# Designing a minibinder for a phage head-tail connector protein

A histidine sits among three glutamates on one helix of the phage gp6-like head-tail connector protein from Ruminococcus, offering a flat ring in acidic surroundings. An 85-residue minibinder was modelled against this patch and its neighbouring helices.

Target: MDILKDIVEHIRLDFDQTLLVDEEYTNAEERLHNFIENELPPEKSHEIDSLVNDVTNAMFHAAILYGIKYGARLTTELLE

Starting binder: MSVLEELKLRGLKVFREALGSGKSPEEDKKLFNELVSIAREVVREAGAEGSEFGKLVEEIYEKYKNGIPYRYDFIELAKAIVRLV

Modelled complex:
Amino acid sequence: MDILKDIVEHIRLDFDQTLLVDEEYTNAEERLHNFIENELPPEKSHEIDSLVNDVTNAMFHAAILYGIKYGARLTTELLE
Amino acid sequence: MSVLEELKLRGLKVFREALGSGKSPEEDKKLFNELVSIAREVVREAGAEGSEFGKLVEEIYEKYKNGIPYRYDFIELAKAIVRLV
């Protein structure tokens, strides 16, 4: 039971290292933050910040799972 | 495993949790304090206090030690940890 959870956790930690040095991602996060901090009242800025966490966390989890699944399929098809 | 690699793994675990869902403001502040502490320790262990990343970590610490951090502050701290290790 915990083995599958550990595998997923390891994959996410490794993915985070890749993501954190990706200039396209980090630039997009900076642009989003500048809008949130500078264009919204403080209570709304923190509320939106939290909603972005909810959306991105769910999306990253789903993307990791589908990426593993279809990456394995693609590799199998290319080796044929 | 080196002290720096252990600090990086701890920092990445805190970062992943910080960008998670359903956290209270108290949990966010706790995670921020933990992540900035790890980042400052990485800077010290790497001898990087004078680097751009070391200066950035200290700026974030000073700006938010009495405030509420944003997700981007966690991202900048985690970037510093990854880049310095």

All structures and binding outcomes here were computed, and none was measured. Each mutant was built on and compared with the template, meaning the best design up to that point.

## Helix 1 and the approach to helix 4

The first mutant was F15V+R71Q. The binder's F15 lay against target D16 and L20. Its R71 formed a salt bridge with target E29, hydrogen-bonded to N53 and, through the backbone, D49, and touched V52. The predicted outcome was a large loss in binding. No reliable complex emerged, perhaps because an aromatic ring and a well-connected charge vanished together.

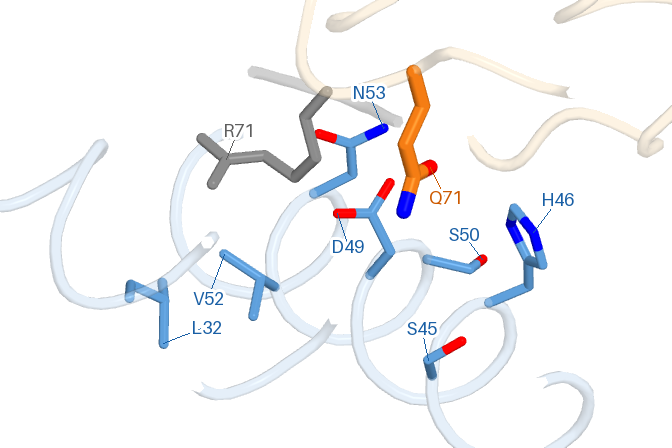
R71Q overlaid on the template's pose near target D49, V52 and N53, with the old side chain gray, the new one orange and target residues blue. Throughout, dashed lines are the polar contacts of just the one model drawn; the discussion ignores those that don't recur across predictions.

In R16I+G20Y, the binder's R16 had rested on target R12, while its loop residue G20 grazed N53 and N57. This variant was predicted to bind far less tightly than the template. Its placement was uncertain. Glycine permits backbone shapes that tyrosine resists, so the loop may have suffered.

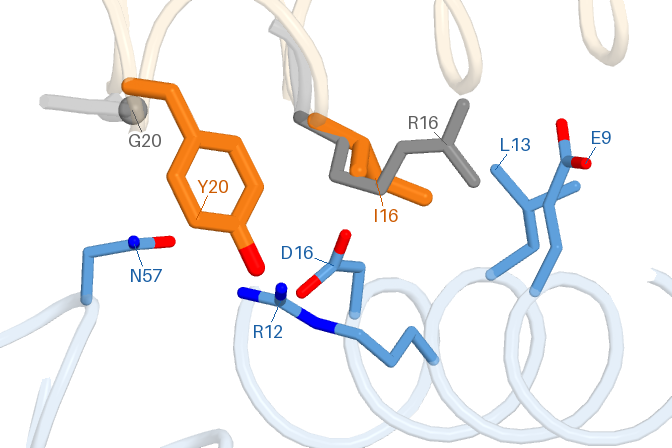
R16I+G20Y overlaid on the template's pose, with target R12, D16 and N57.

K63R+Y70L changed a binder helix 3 lysine paired with target E37, and a loop tyrosine that touched H33, E37, S45, H46 and D49 and hydrogen-bonded to S45. Carrying both, the binder was expected to attach far less firmly. The model could not settle on a complex. Arginine preserved the charge, making the lost ring the likelier cause.

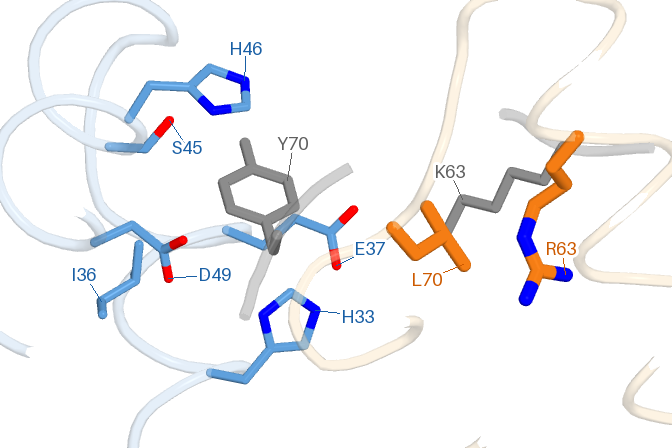
K63R+Y70L overlaid on the template's pose, with target H33, E37, S45 and H46.

K23Y+K79I replaced two binder lysines at the rim, K23 just reaching target N53 and K79 brushing L20 and T26. Versus the template, predicted binding was much worse. No dependable pose resulted, which such light contacts do not explain, though losing two positive charges might matter against an acidic target.

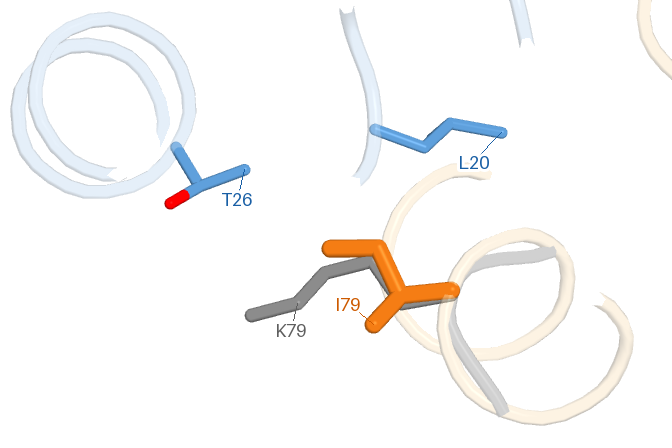
K79I overlaid on the template's pose beside target L20 and T26.

K63H+Y70L again altered the binder's salt bridge to target E37 and its tyrosine between H33 and H46. The variant was expected to fall far short of the template. It too lacked a credible pose. Y70L had now fared badly with two different partners, strengthening the suspicion that leucine could not replace the ring.

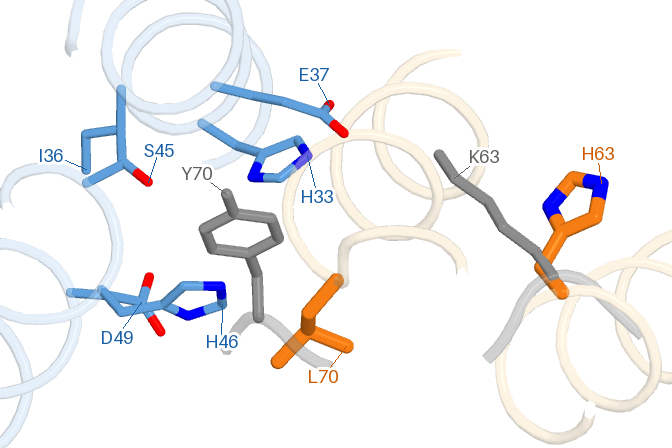
K63H+Y70L overlaid on the template's pose, with target H33, E37 and H46.

## Helix 4 and the flanking contacts

K63S+R83K removed the binder lysine facing target E37 and shortened the helix 4 arginine lying on V21. The computed result was a large loss in binding. The binder could not be placed reliably. Serine's lack of charge and reach was a plausible cause, although R83K may have contributed.

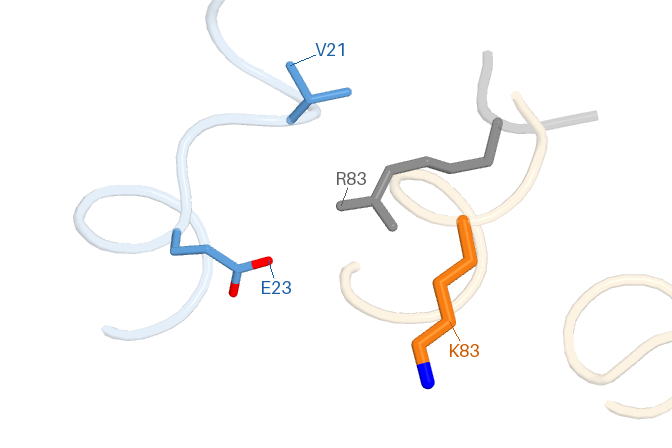
R83K overlaid on the template's pose near target V21 and E23.

Y72W+V82L enlarged two residues on the binder's helix 4. Y72 had covered target E29, E30 and H33, and V82 had only skimmed Q17, L20 and V21. This mutant was predicted to bind more tightly, and it became the template. W72 kept the tyrosine's contacts and added T26, while L82 settled against Q17 and L20. Binder Y64 also gained a hydrogen bond to target E37. Fuller packing probably helped, though neither change could be credited alone.

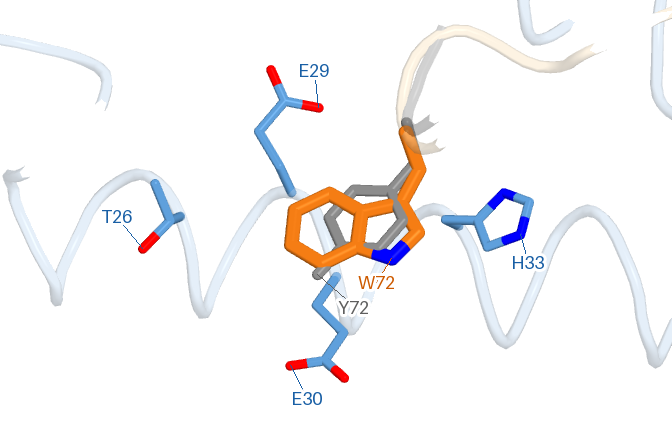
Y72W with target T26, E29, E30 and H33.

F15M+K23Y changed the binder's ring over target D16 and L20 and its lysine near N53. The mutant was expected to hold on far less firmly. M15 retained both neighbours and Y23 reached target H46 and S50, but binder G20 and S21 lost hydrogen bonds to N53 and N57, and R71 lost its bridge to E29. The new tyrosine may have displaced the loop, or methionine may have packed less well than a ring.

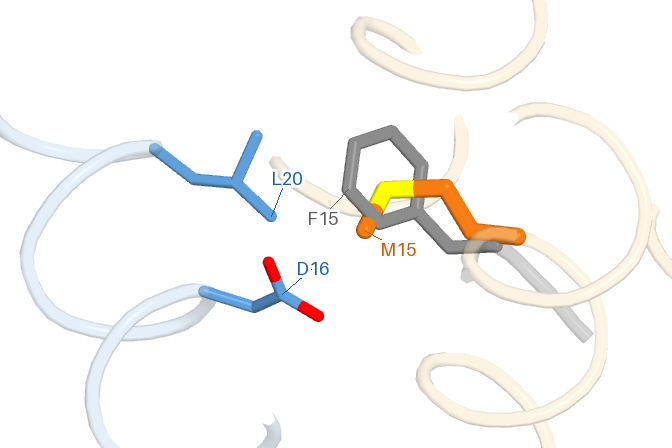
F15M beside target D16 and L20.

In K13E+I75R, the binder's K13 had touched target L13, and its I75 had contacted L20 and E29. Predicted binding was about equal to that of the template, which was retained. E13 made no lasting contact, whereas R75 lay against target L20 and Y25 and hydrogen-bonded to T26 and the L19 backbone. Meanwhile binder R71 lost E29 and V52, and F15 lost D16, so gains and losses may have cancelled.

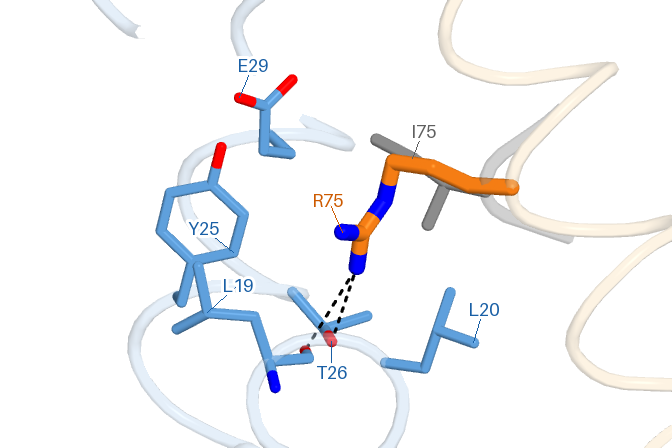
I75R among target L19, L20, Y25 and T26.

## Around the 70–72 segment and helix 1

L12I+R71L changed the binder's leucine on target Q17 and its arginine spanning E29, D49, V52 and N53. The variant was expected to trail the template by a wide margin. No trustworthy complex was found. Leucine can form neither a salt bridge nor side-chain hydrogen bonds, making it a likely mismatch for this polar spot.

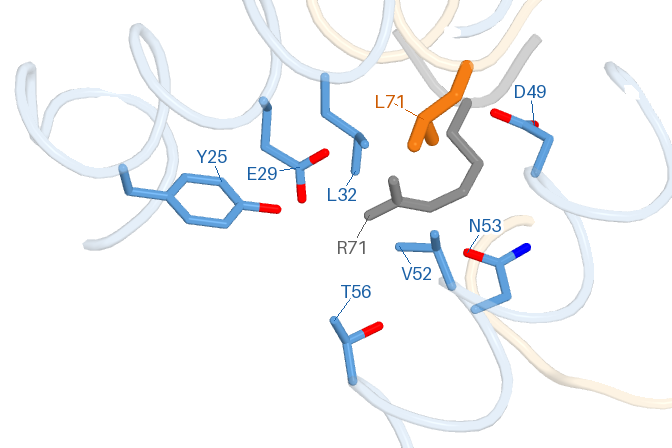
R71L overlaid on the template's pose, with target E29, D49, V52 and N53.

F15V+Y70F shrank the binder's ring on target D16 and L20 and took the hydroxyl from Y70, which touched H33, I36, E37, S45, H46 and D49. The predicted effect on binding was a heavy loss. V15 kept only L20, and F70 no longer reached E37 or H46. Binder K79 and L82 also left target L20, despite a few new contacts elsewhere. Thinner coverage at either changed position could account for the result.

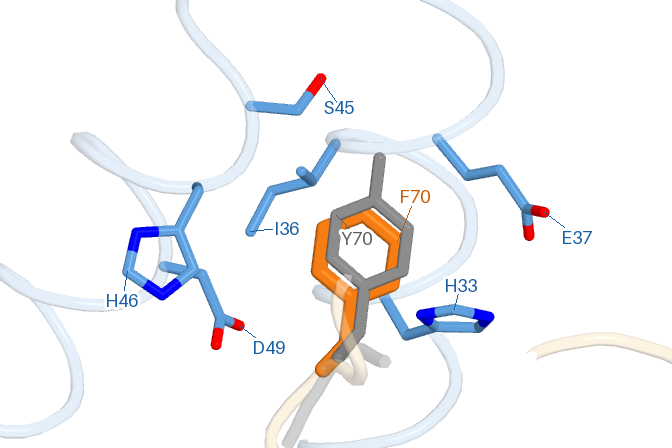
Y70F among target H33, I36, E37, S45 and H46.

W72E+K79R replaced the binder's tryptophan over target T26, E29, E30 and H33, plus the lysine now resting on L20 and T26. The model predicted far weaker binding. It gave no convincing pose, plausibly because a broad ring had become a negative charge beside two target glutamates.

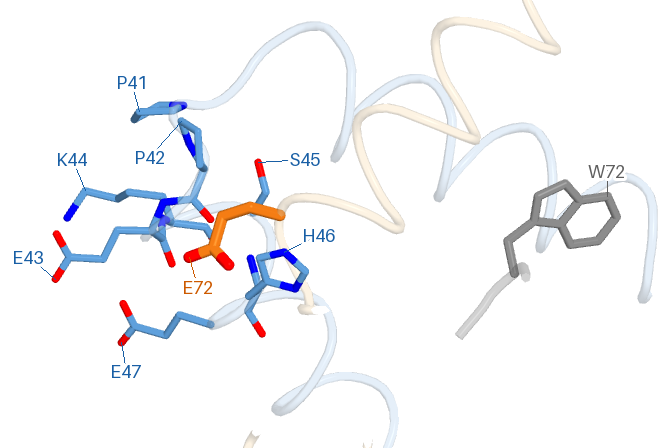
W72E overlaid on the template's pose, with target K44, S45 and H46 among the residues drawn.

K8N+L12R altered two binder helix 1 residues facing target Q17, which K8 touched lightly and L12 more fully. With these changes, attachment was expected to be much less firm. The binding mode was unresolved. A charged arginine may have been a poor substitute for leucine's compact nonpolar surface.

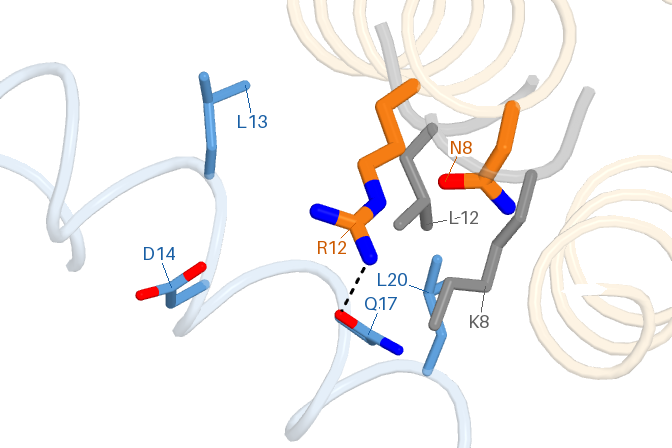
K8N+L12R near target L13, D14, Q17 and L20.

## The rim and the polar contacts

F15Y+R83I added a hydroxyl to the binder's ring on target D16 and L20 and replaced R83, which by then had no consistent target contact. Versus the template, predicted binding was better, and both changes were carried forward. Y15 kept the same neighbours, I83 brushed target V21, and binder K79 left L20 and T26. These contacts did not explain the gain, although tyrosine preserved the ring that valine and methionine lacked.

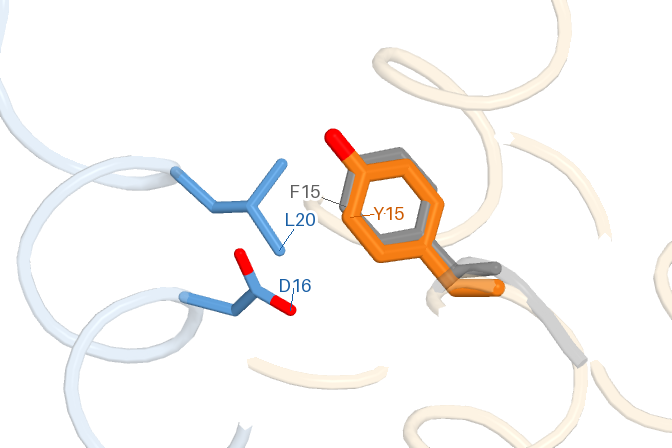
F15Y against target D16 and L20.

S21P+Y64R changed two hydrogen-bonding binder residues, the loop serine linked to target D54 and N57 and the helix 3 tyrosine linked to E37. The variant was expected to surpass the template, and it took over that role. P21 only grazed N53 and N57, but R64 formed a salt bridge with E37 and a hydrogen bond to H33. The new charge pair, perhaps with a stiffer loop, may have outweighed the serine's lost bonds.

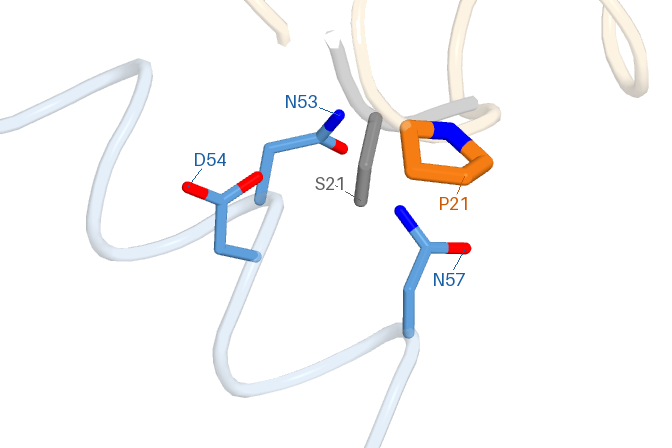
S21P beside target N53, D54 and N57.

R16E+R71K replaced two binder arginines, one on target R12 and the other across E29, D49, V52 and N53. The computed outcome was a large drop in binding. E16 sat against target L13 and close to D16, where like charges probably repelled. K71 kept the E29 salt bridge and the backbone bond to D49 but lost V52, and binder G20 lost its bond to N53.

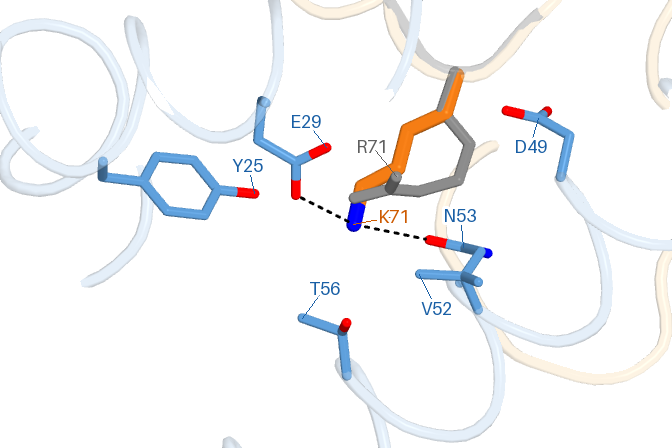
R71K with target E29, D49, V52 and N53.

R16H+W72N changed the binder's arginine on target R12 and its tryptophan across T26, E29, E30 and H33. This variant was predicted to bind less tightly than the template. H16 kept R12, added L13 and hydrogen-bonded to D16, and binder R71 and K79 regained contacts with N53 and L20. N72, however, touched only H33, and that shrunken footprint was the likelier cause.

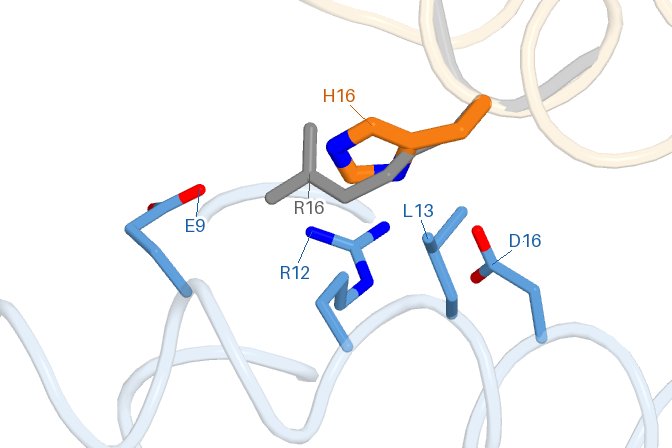
R16H near target R12, L13 and D16.

## What the target wants

The best design combined Y72W+V82L, F15Y+R83I and S21P+Y64R, and was predicted to bind far better than the starting binder, with a confidently modelled interface.

Final binder: MSVLEELKLRGLKVYREALGPGKSPEEDKKLFNELVSIAREVVREAGAEGSEFGKLVEEIYEKRKNGIPYRWDFIELAKAILILV

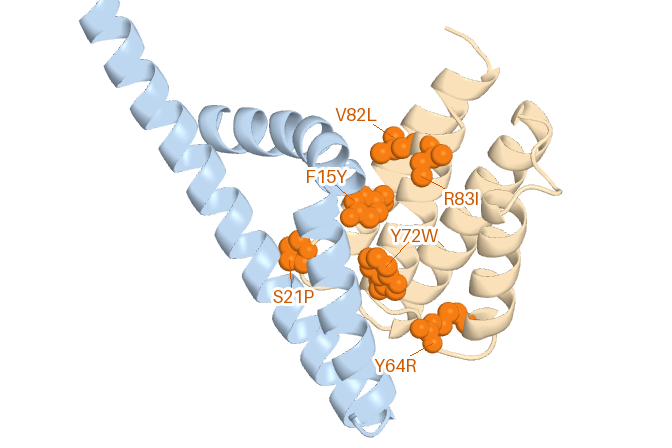
The final complex, with the target pale blue, the binder pale orange and side chains that differ from the start as orange spheres.

Because changes came in pairs, preferences at single positions remain inferences. The predictions favor a core of tyrosine at binder position 70 between target H33 and H46, arginine at 71 reaching E29, D49 and N53, and tryptophan at 72 across T26 to H33. They also favor positive charge near target E37, supplied in the best design by binder R64, with K63 retained.

Around target D16, Q17 and L20, the predictions favor an aromatic ring at binder position 15 and leucines at 12 and 82. Keeping binder R16 against target R12, and G20 for its backbone bond to N53, also looks prudent. They argue against shrinking the rings at binder positions 15, 70 and 72, replacing R71, putting tyrosine at 20 or 23, or placing acidic side chains beside target D16, E29 and E30.